# Designing a minibinder for a rhodanese domain-containing protein

The target is a rhodanese domain-containing protein from unclassified Candidatus Melainabacteria.

Target sequence: MPEDLISKEEAVRKITSGDDVYIIDARSEEIYTEDSDQIMGAIHLPETIAHEVYMRLPKDKEYLIYTSKGKENESKRIADFFRKQGFTAYAINGGYEEWRDSALPIEPINASGTPLL

Starting binder: MNPGGKASPKQRAENRRSARQRRLALRKIAAGAPVRLIPDKEKGTVTVVATDDNGTVTEPLPLRLRKFLQDLVQ

The two are predicted to dock like this:
Amino acid sequence: MPEDLISKEEAVRKITSGDDVYIIDARSEEIYTEDSDQIMGAIHLPETIAHEVYMRLPKDKEYLIYTSKGKENESKRIADFFRKQGFTAYAINGGYEEWRDSALPIEPINASGTPLL
Amino acid sequence: MNPGGKASPKQRAENRRSARQRRLALRKIAAGAPVRLIPDKEKGTVTVVATDDNGTVTEPLPLRLRKFLQDLVQ
């Protein structure tokens, strides 16, 4: 298994194993806002923003990075950048679309934590 | 609104505005501006207030971002 590329199944195992995982949605702002959904719990950090904020990121987390299906080179590039900065980072194979199509947990990009009824 | 469906033009505009607000907050934090996070558990939101020259205040962001933002501001 490539060190910086993981399957969606391995990503699920990492997510369910503890509290020390951040899921990074690295899709472009245009795709992110047009699709309106994300992997549940994901934080939107396009590549340019990731390069601007990485010095603030905690190093005691694992970072699971995804983009669109067919653009795994982009998530691998970001994961490689994070690893070079001393982070533990992986790219999720298959992107958002395979995650969604596998019926894994997703949420709207504007979802609040506690909806008011 | 069904997961996985494409947003209407109005929803896309609202999504872009919200995404810009998240990006603004992240850039203020990255630049080292002092910020305050104001949660509202009833609305499920968190607001970022920066105390730089312009006093930037985001529109309400999803509360699920609070822990991530706190990690960034330390």

All structures here are computed, and each effect on binding is a model's judgment of the interface rather than a measurement.

## The binder's two helices

Trial 1. Binder L63 grazes target S112, and binder L72 packs against target R56 and L57. What does L63→H/L72→D do?

Result: It is predicted to impair binding greatly, and no reliable pose emerges. Putting a charge against target L57 may be costly, though the mutations are not separated here.

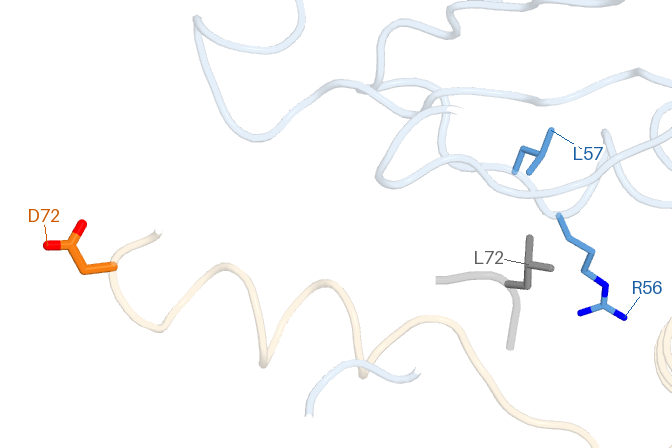
L72→D overlaid on the incumbent's pose near target R56 and L57, with the old side chain gray, the new one orange and target residues blue. Dashes in these pictures mark polar contacts in a single prediction; the text goes by what most predictions agree on, which may be fewer bonds.

Trial 2. Binder R16 rests on target T33, while binder D71 hydrogen-bonds to target Y22 and packs against P58. How does R16→H/D71→Y fare?

Result: The calculation strongly disfavors it and cannot place the binder with confidence. Histidine may lack arginine's reach, or tyrosine may be too bulky for aspartate's site.

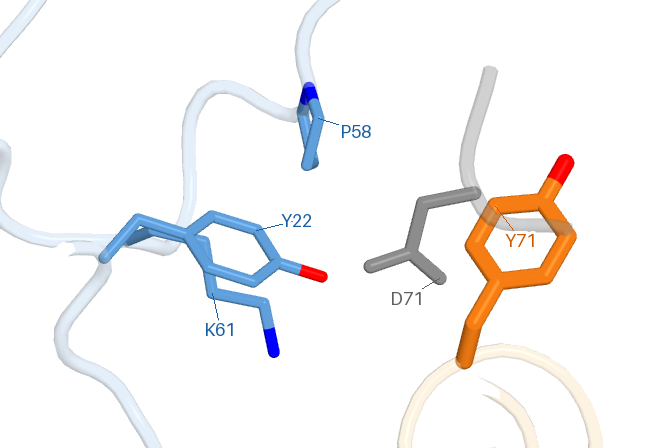
D71→Y overlaid on the incumbent's pose, with target Y22, P58 and K61.

Trial 3. What happens with L72→Q alone, at the leucine lying against target R56 and L57?

Result: Binding is predicted to suffer badly, with no dependable pose. Even an uncharged polar residue is a poor substitute, suggesting that this patch needs a hydrophobic partner.

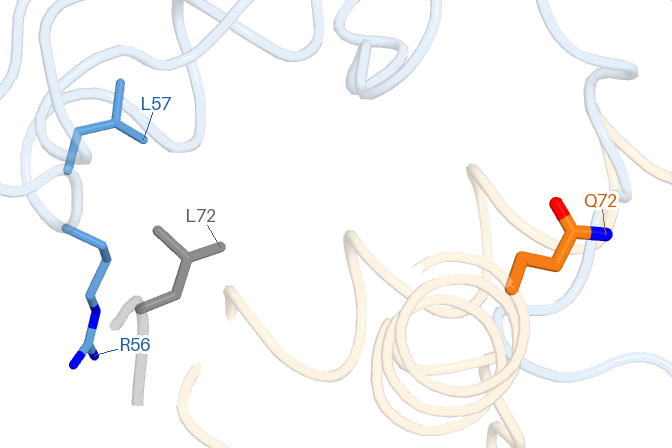
L72→Q overlaid on the incumbent's pose, with target R56 and L57.

Trial 4. Binder I29 hydrogen-bonds through its backbone to target R56, and binder K41 has no steady target contact. What comes of I29→Y/K41→L?

Result: The pair is heavily disfavored, and the modelled placement is uncertain. A backbone bond needs no particular side chain, so the contacts offer little explanation.

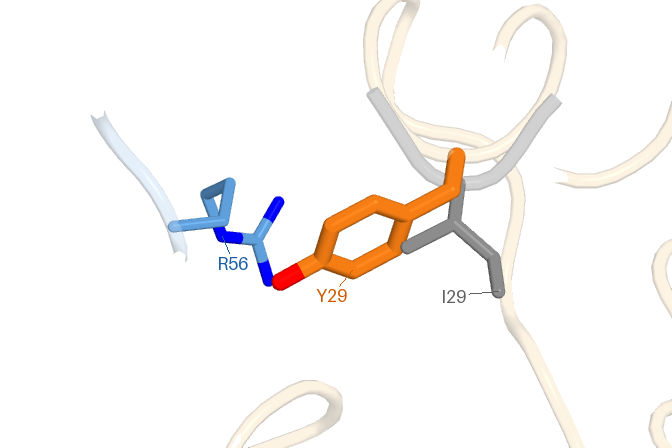
I29→Y, with target R56.

## The binder's strand 3 and helix 2

Trial 5. Binder P62, in strand 3, only brushes target N110, A111 and S112. What is the effect of P62→L?

Result: It is predicted to impair binding severely, leaving no trustworthy pose. Proline's rigid ring may set the backbone's course into helix 2, or a larger residue may not fit.

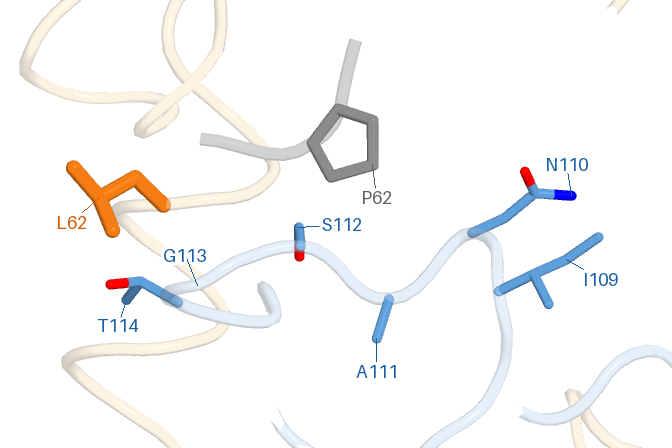
P62→L overlaid on the incumbent's pose, with target I109 through T114.

Trial 6. Binder F68 nestles among target Y22, I43, L45 and L57, and binder L72 covers target R56 and L57. How does F68→W/L72→D do?

Result: The calculation strongly disfavors it and finds no convincing pose. Losing L72 could account for that, as in trial 3, so tryptophan cannot be judged separately.

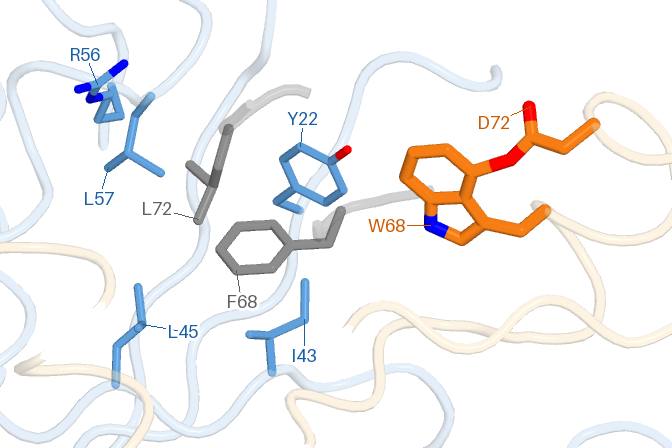
F68→W/L72→D overlaid on the incumbent's pose, with target Y22, I43, L45, R56 and L57.

Trial 7. Binder E42 makes no lasting target contact, and binder P62 skims target N110 to S112. What about E42→N/P62→Y?

Result: Predicted binding falls sharply, and the binder's placement is unresolved. This fits a need for proline at 62, although E42→N may contribute.

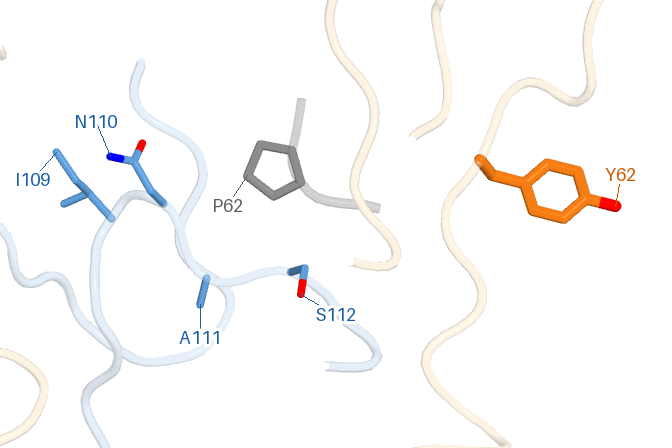
P62→Y overlaid on the incumbent's pose, with target I109 through S112.

Trial 8. What does F68→M alone do, at the ring packed against target Y22, I43, L45 and L57?

Result: It is predicted to impair binding greatly, with no reliable pose. Methionine is also hydrophobic, so the patch probably depends on phenylalanine's broad, rigid shape.

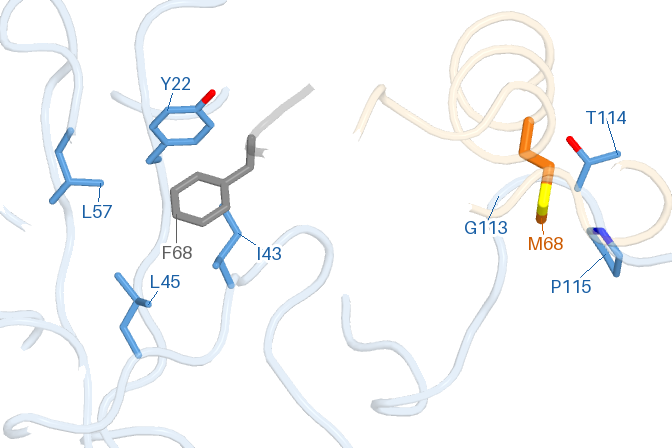
F68→M overlaid on the incumbent's pose, with target Y22, I43, L45 and L57 among the residues drawn.

Trial 9. Binder P62 and L63 both lie lightly against target S112. How does P62→Y/L63→Q fare?

Result: It is strongly disfavored, again without a credible pose. Losing the proline may suffice, leaving the role of L63 uncertain.

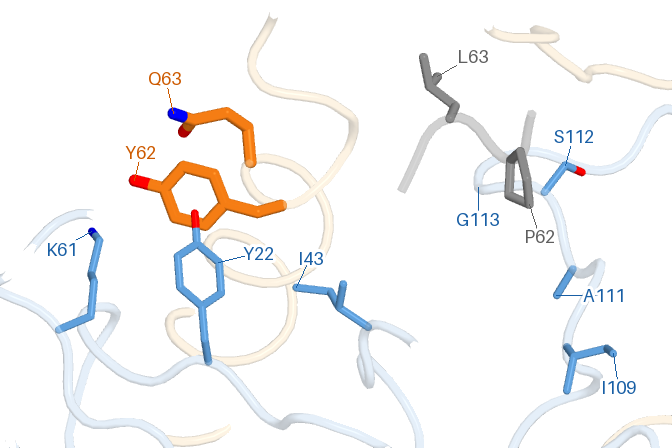
P62→Y/L63→Q overlaid on the incumbent's pose, with nearby target residues including I109, A111 and S112.

Trial 10. Binder R66 sits in helix 2 with no steady target contact. What does R66→L do?

Result: It is predicted to improve binding, and this design becomes the incumbent. L66 does not engage the target either. Elsewhere, binder G5 gains backbone hydrogen bonding with target S36 and binder A30 packs on target E52, while binder R22 loses its bond to the backbone of target I109. The benefit is presumably indirect, perhaps from leucine steadying the binder's fold.

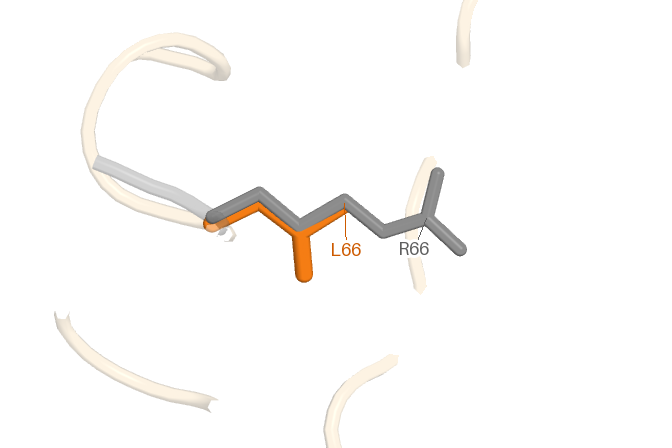
R66→L, with no target residue close enough to draw.

## The binder's helix 1 and N-terminal loop

Trial 11. Binder A7 shares a backbone hydrogen bond with target E34. Binder R27 packs on target I49 and E52 and forms a salt bridge with the latter. What follows from A7→G/R27→Y?

Result: Predicted binding is essentially unchanged, and the incumbent stays. Y27 keeps the packing without the salt bridge, G7 lets go of the target, and nearby loop contacts rearrange. Covering this surface may matter more than the charge at 27.

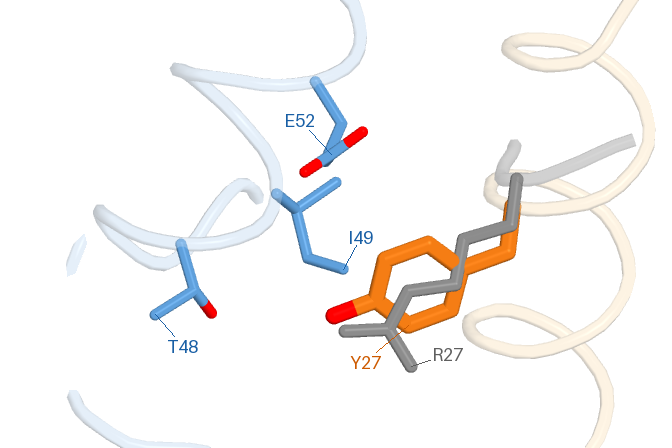
R27→Y, with target T48, I49 and E52.

Trial 12. Binder R23 forms a salt bridge with target E29 and packs on I49. Binder R64, in helix 2, packs against target E107, pairs with its charge and hydrogen-bonds to the backbone of I109. How does R23→P/R64→N do?

Result: The calculation disfavors it. P23 still touches target I49 and N64 hydrogen-bonds to target E107, but neither can form a salt bridge. Proline may also distort helix 1, whose packing on the target thins. Either mutation could be responsible.

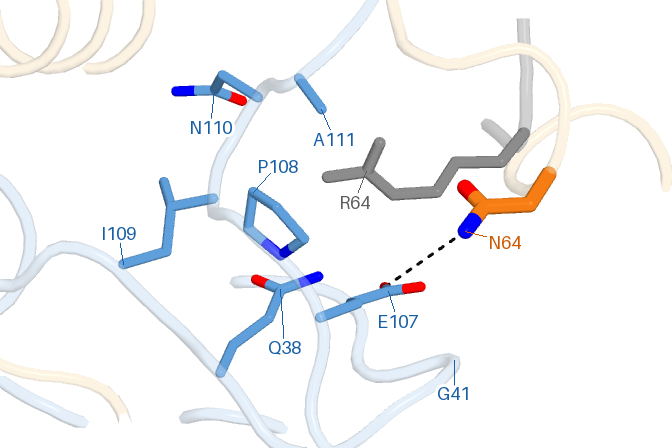
R64→N, with target E107, I109 and their neighbors.

Trial 13. In the incumbent, binder R22 only grazes target Y32, H44, I109 and N110. What is the effect of R22→G?

Result: It is predicted to impair binding. G22 makes no steady contact, and binder R27 and A30 lose packing around target I49 and E52. Flexible glycine probably loosens the helix that positions them.

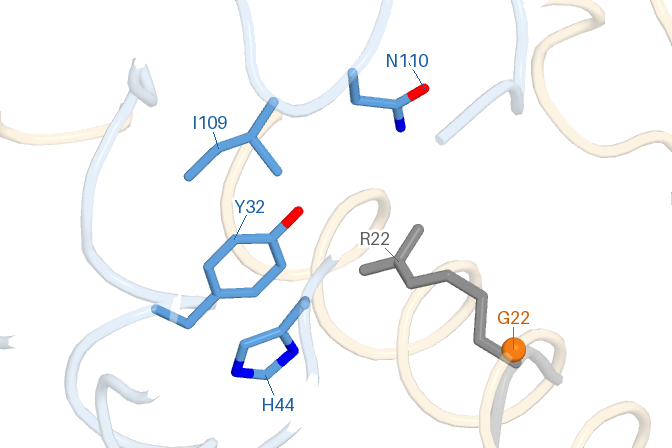
R22→G, with target Y32, H44, I109 and N110.

Trial 14. Binder K6 now forms a salt bridge with target D35, and binder D71 bonds to target Y22 and rests on P58. What comes of K6→M/D71→I?

Result: The pair is disfavored by the calculation. M6 merely brushes target E34, and I71 packs on target Y22 and P58 without the hydrogen bond. Either lost polar interaction might explain the decline.

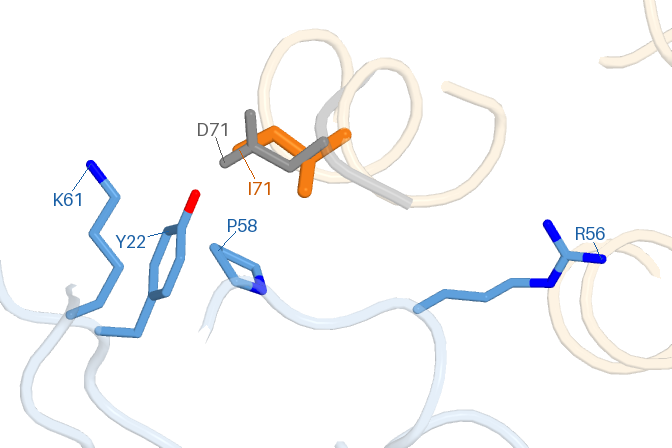
D71→I, with target Y22, R56, P58 and K61.

Trial 15. Binder K6 pairs with target D35, while binder G44, in strand 2, has no steady target contact. How does K6→R/G44→N fare?

Result: It is predicted to improve binding and becomes the incumbent. Neither new residue holds on to the target. Binder F68 gains packing on target L45, while binder G5, A7 and S18 give up hydrogen bonds. These contacts do not clearly explain the gain, and neither mutation can take sole credit.

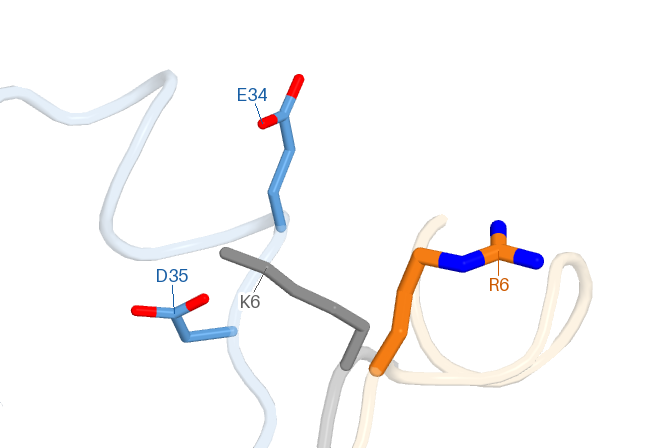
K6→R, with target E34 and D35.

## The binder's helix 2, away from the target

Trial 16. Binder L66 makes no steady target contact. What does L66→R, restoring the starting residue, do?

Result: It is predicted to impair binding greatly. R66 makes no steady contact either, yet the pose shifts and binder R64 loses its packing on target E107. As in trial 10, position 66 seems to act through the binder's own structure.

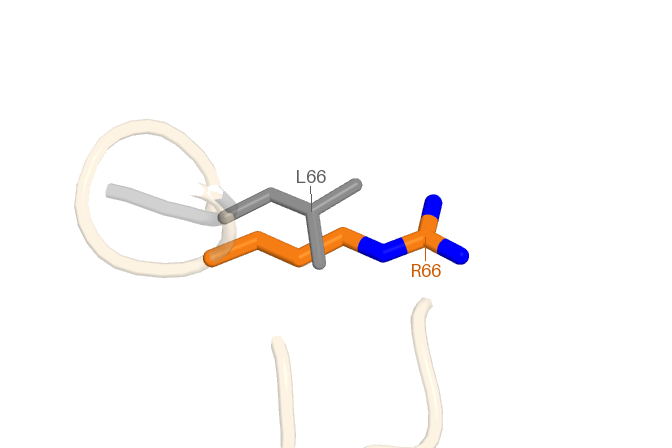
L66→R, with no target residue close enough to draw.

## What this target wants

The best design comes from trial 15 and carries K6→R/G44→N/R66→L. It is predicted to bind far better than the start, with a confidently modelled interface.

Final binder: MNPGGRASPKQRAENRRSARQRRLALRKIAAGAPVRLIPDKEKNTVTVVATDDNGTVTEPLPLRLLKFLQDLVQ

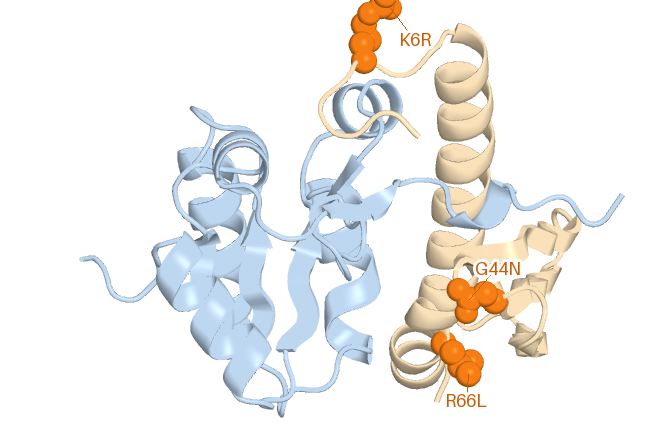
The final complex, with the target pale blue, the binder pale orange and side chains that differ from the start as orange spheres.

The predictions favor hydrophobic packing from the binder's helix 2: phenylalanine at 68 against target Y22, I43, L45 and L57, and leucine at 72 against target R56 and L57. They also favor proline at binder position 62, beside target A111, and leucine over arginine at 66, although that residue makes no steady target contact.

Along helix 1, binder R23, L26 and R27 cover target I49, and tyrosine appears tolerable at 27. Binder R23 and R64 pair with target E29 and E107, and binder D71 hydrogen-bonds to target Y22. These polar partners look worth keeping, though each was changed only alongside another mutation.

The calculations argue against polar residues at binder position 72, methionine at 68, bulky replacements for P62 and glycine at 22. They also suggest that a residue with little target contact is not necessarily free to change.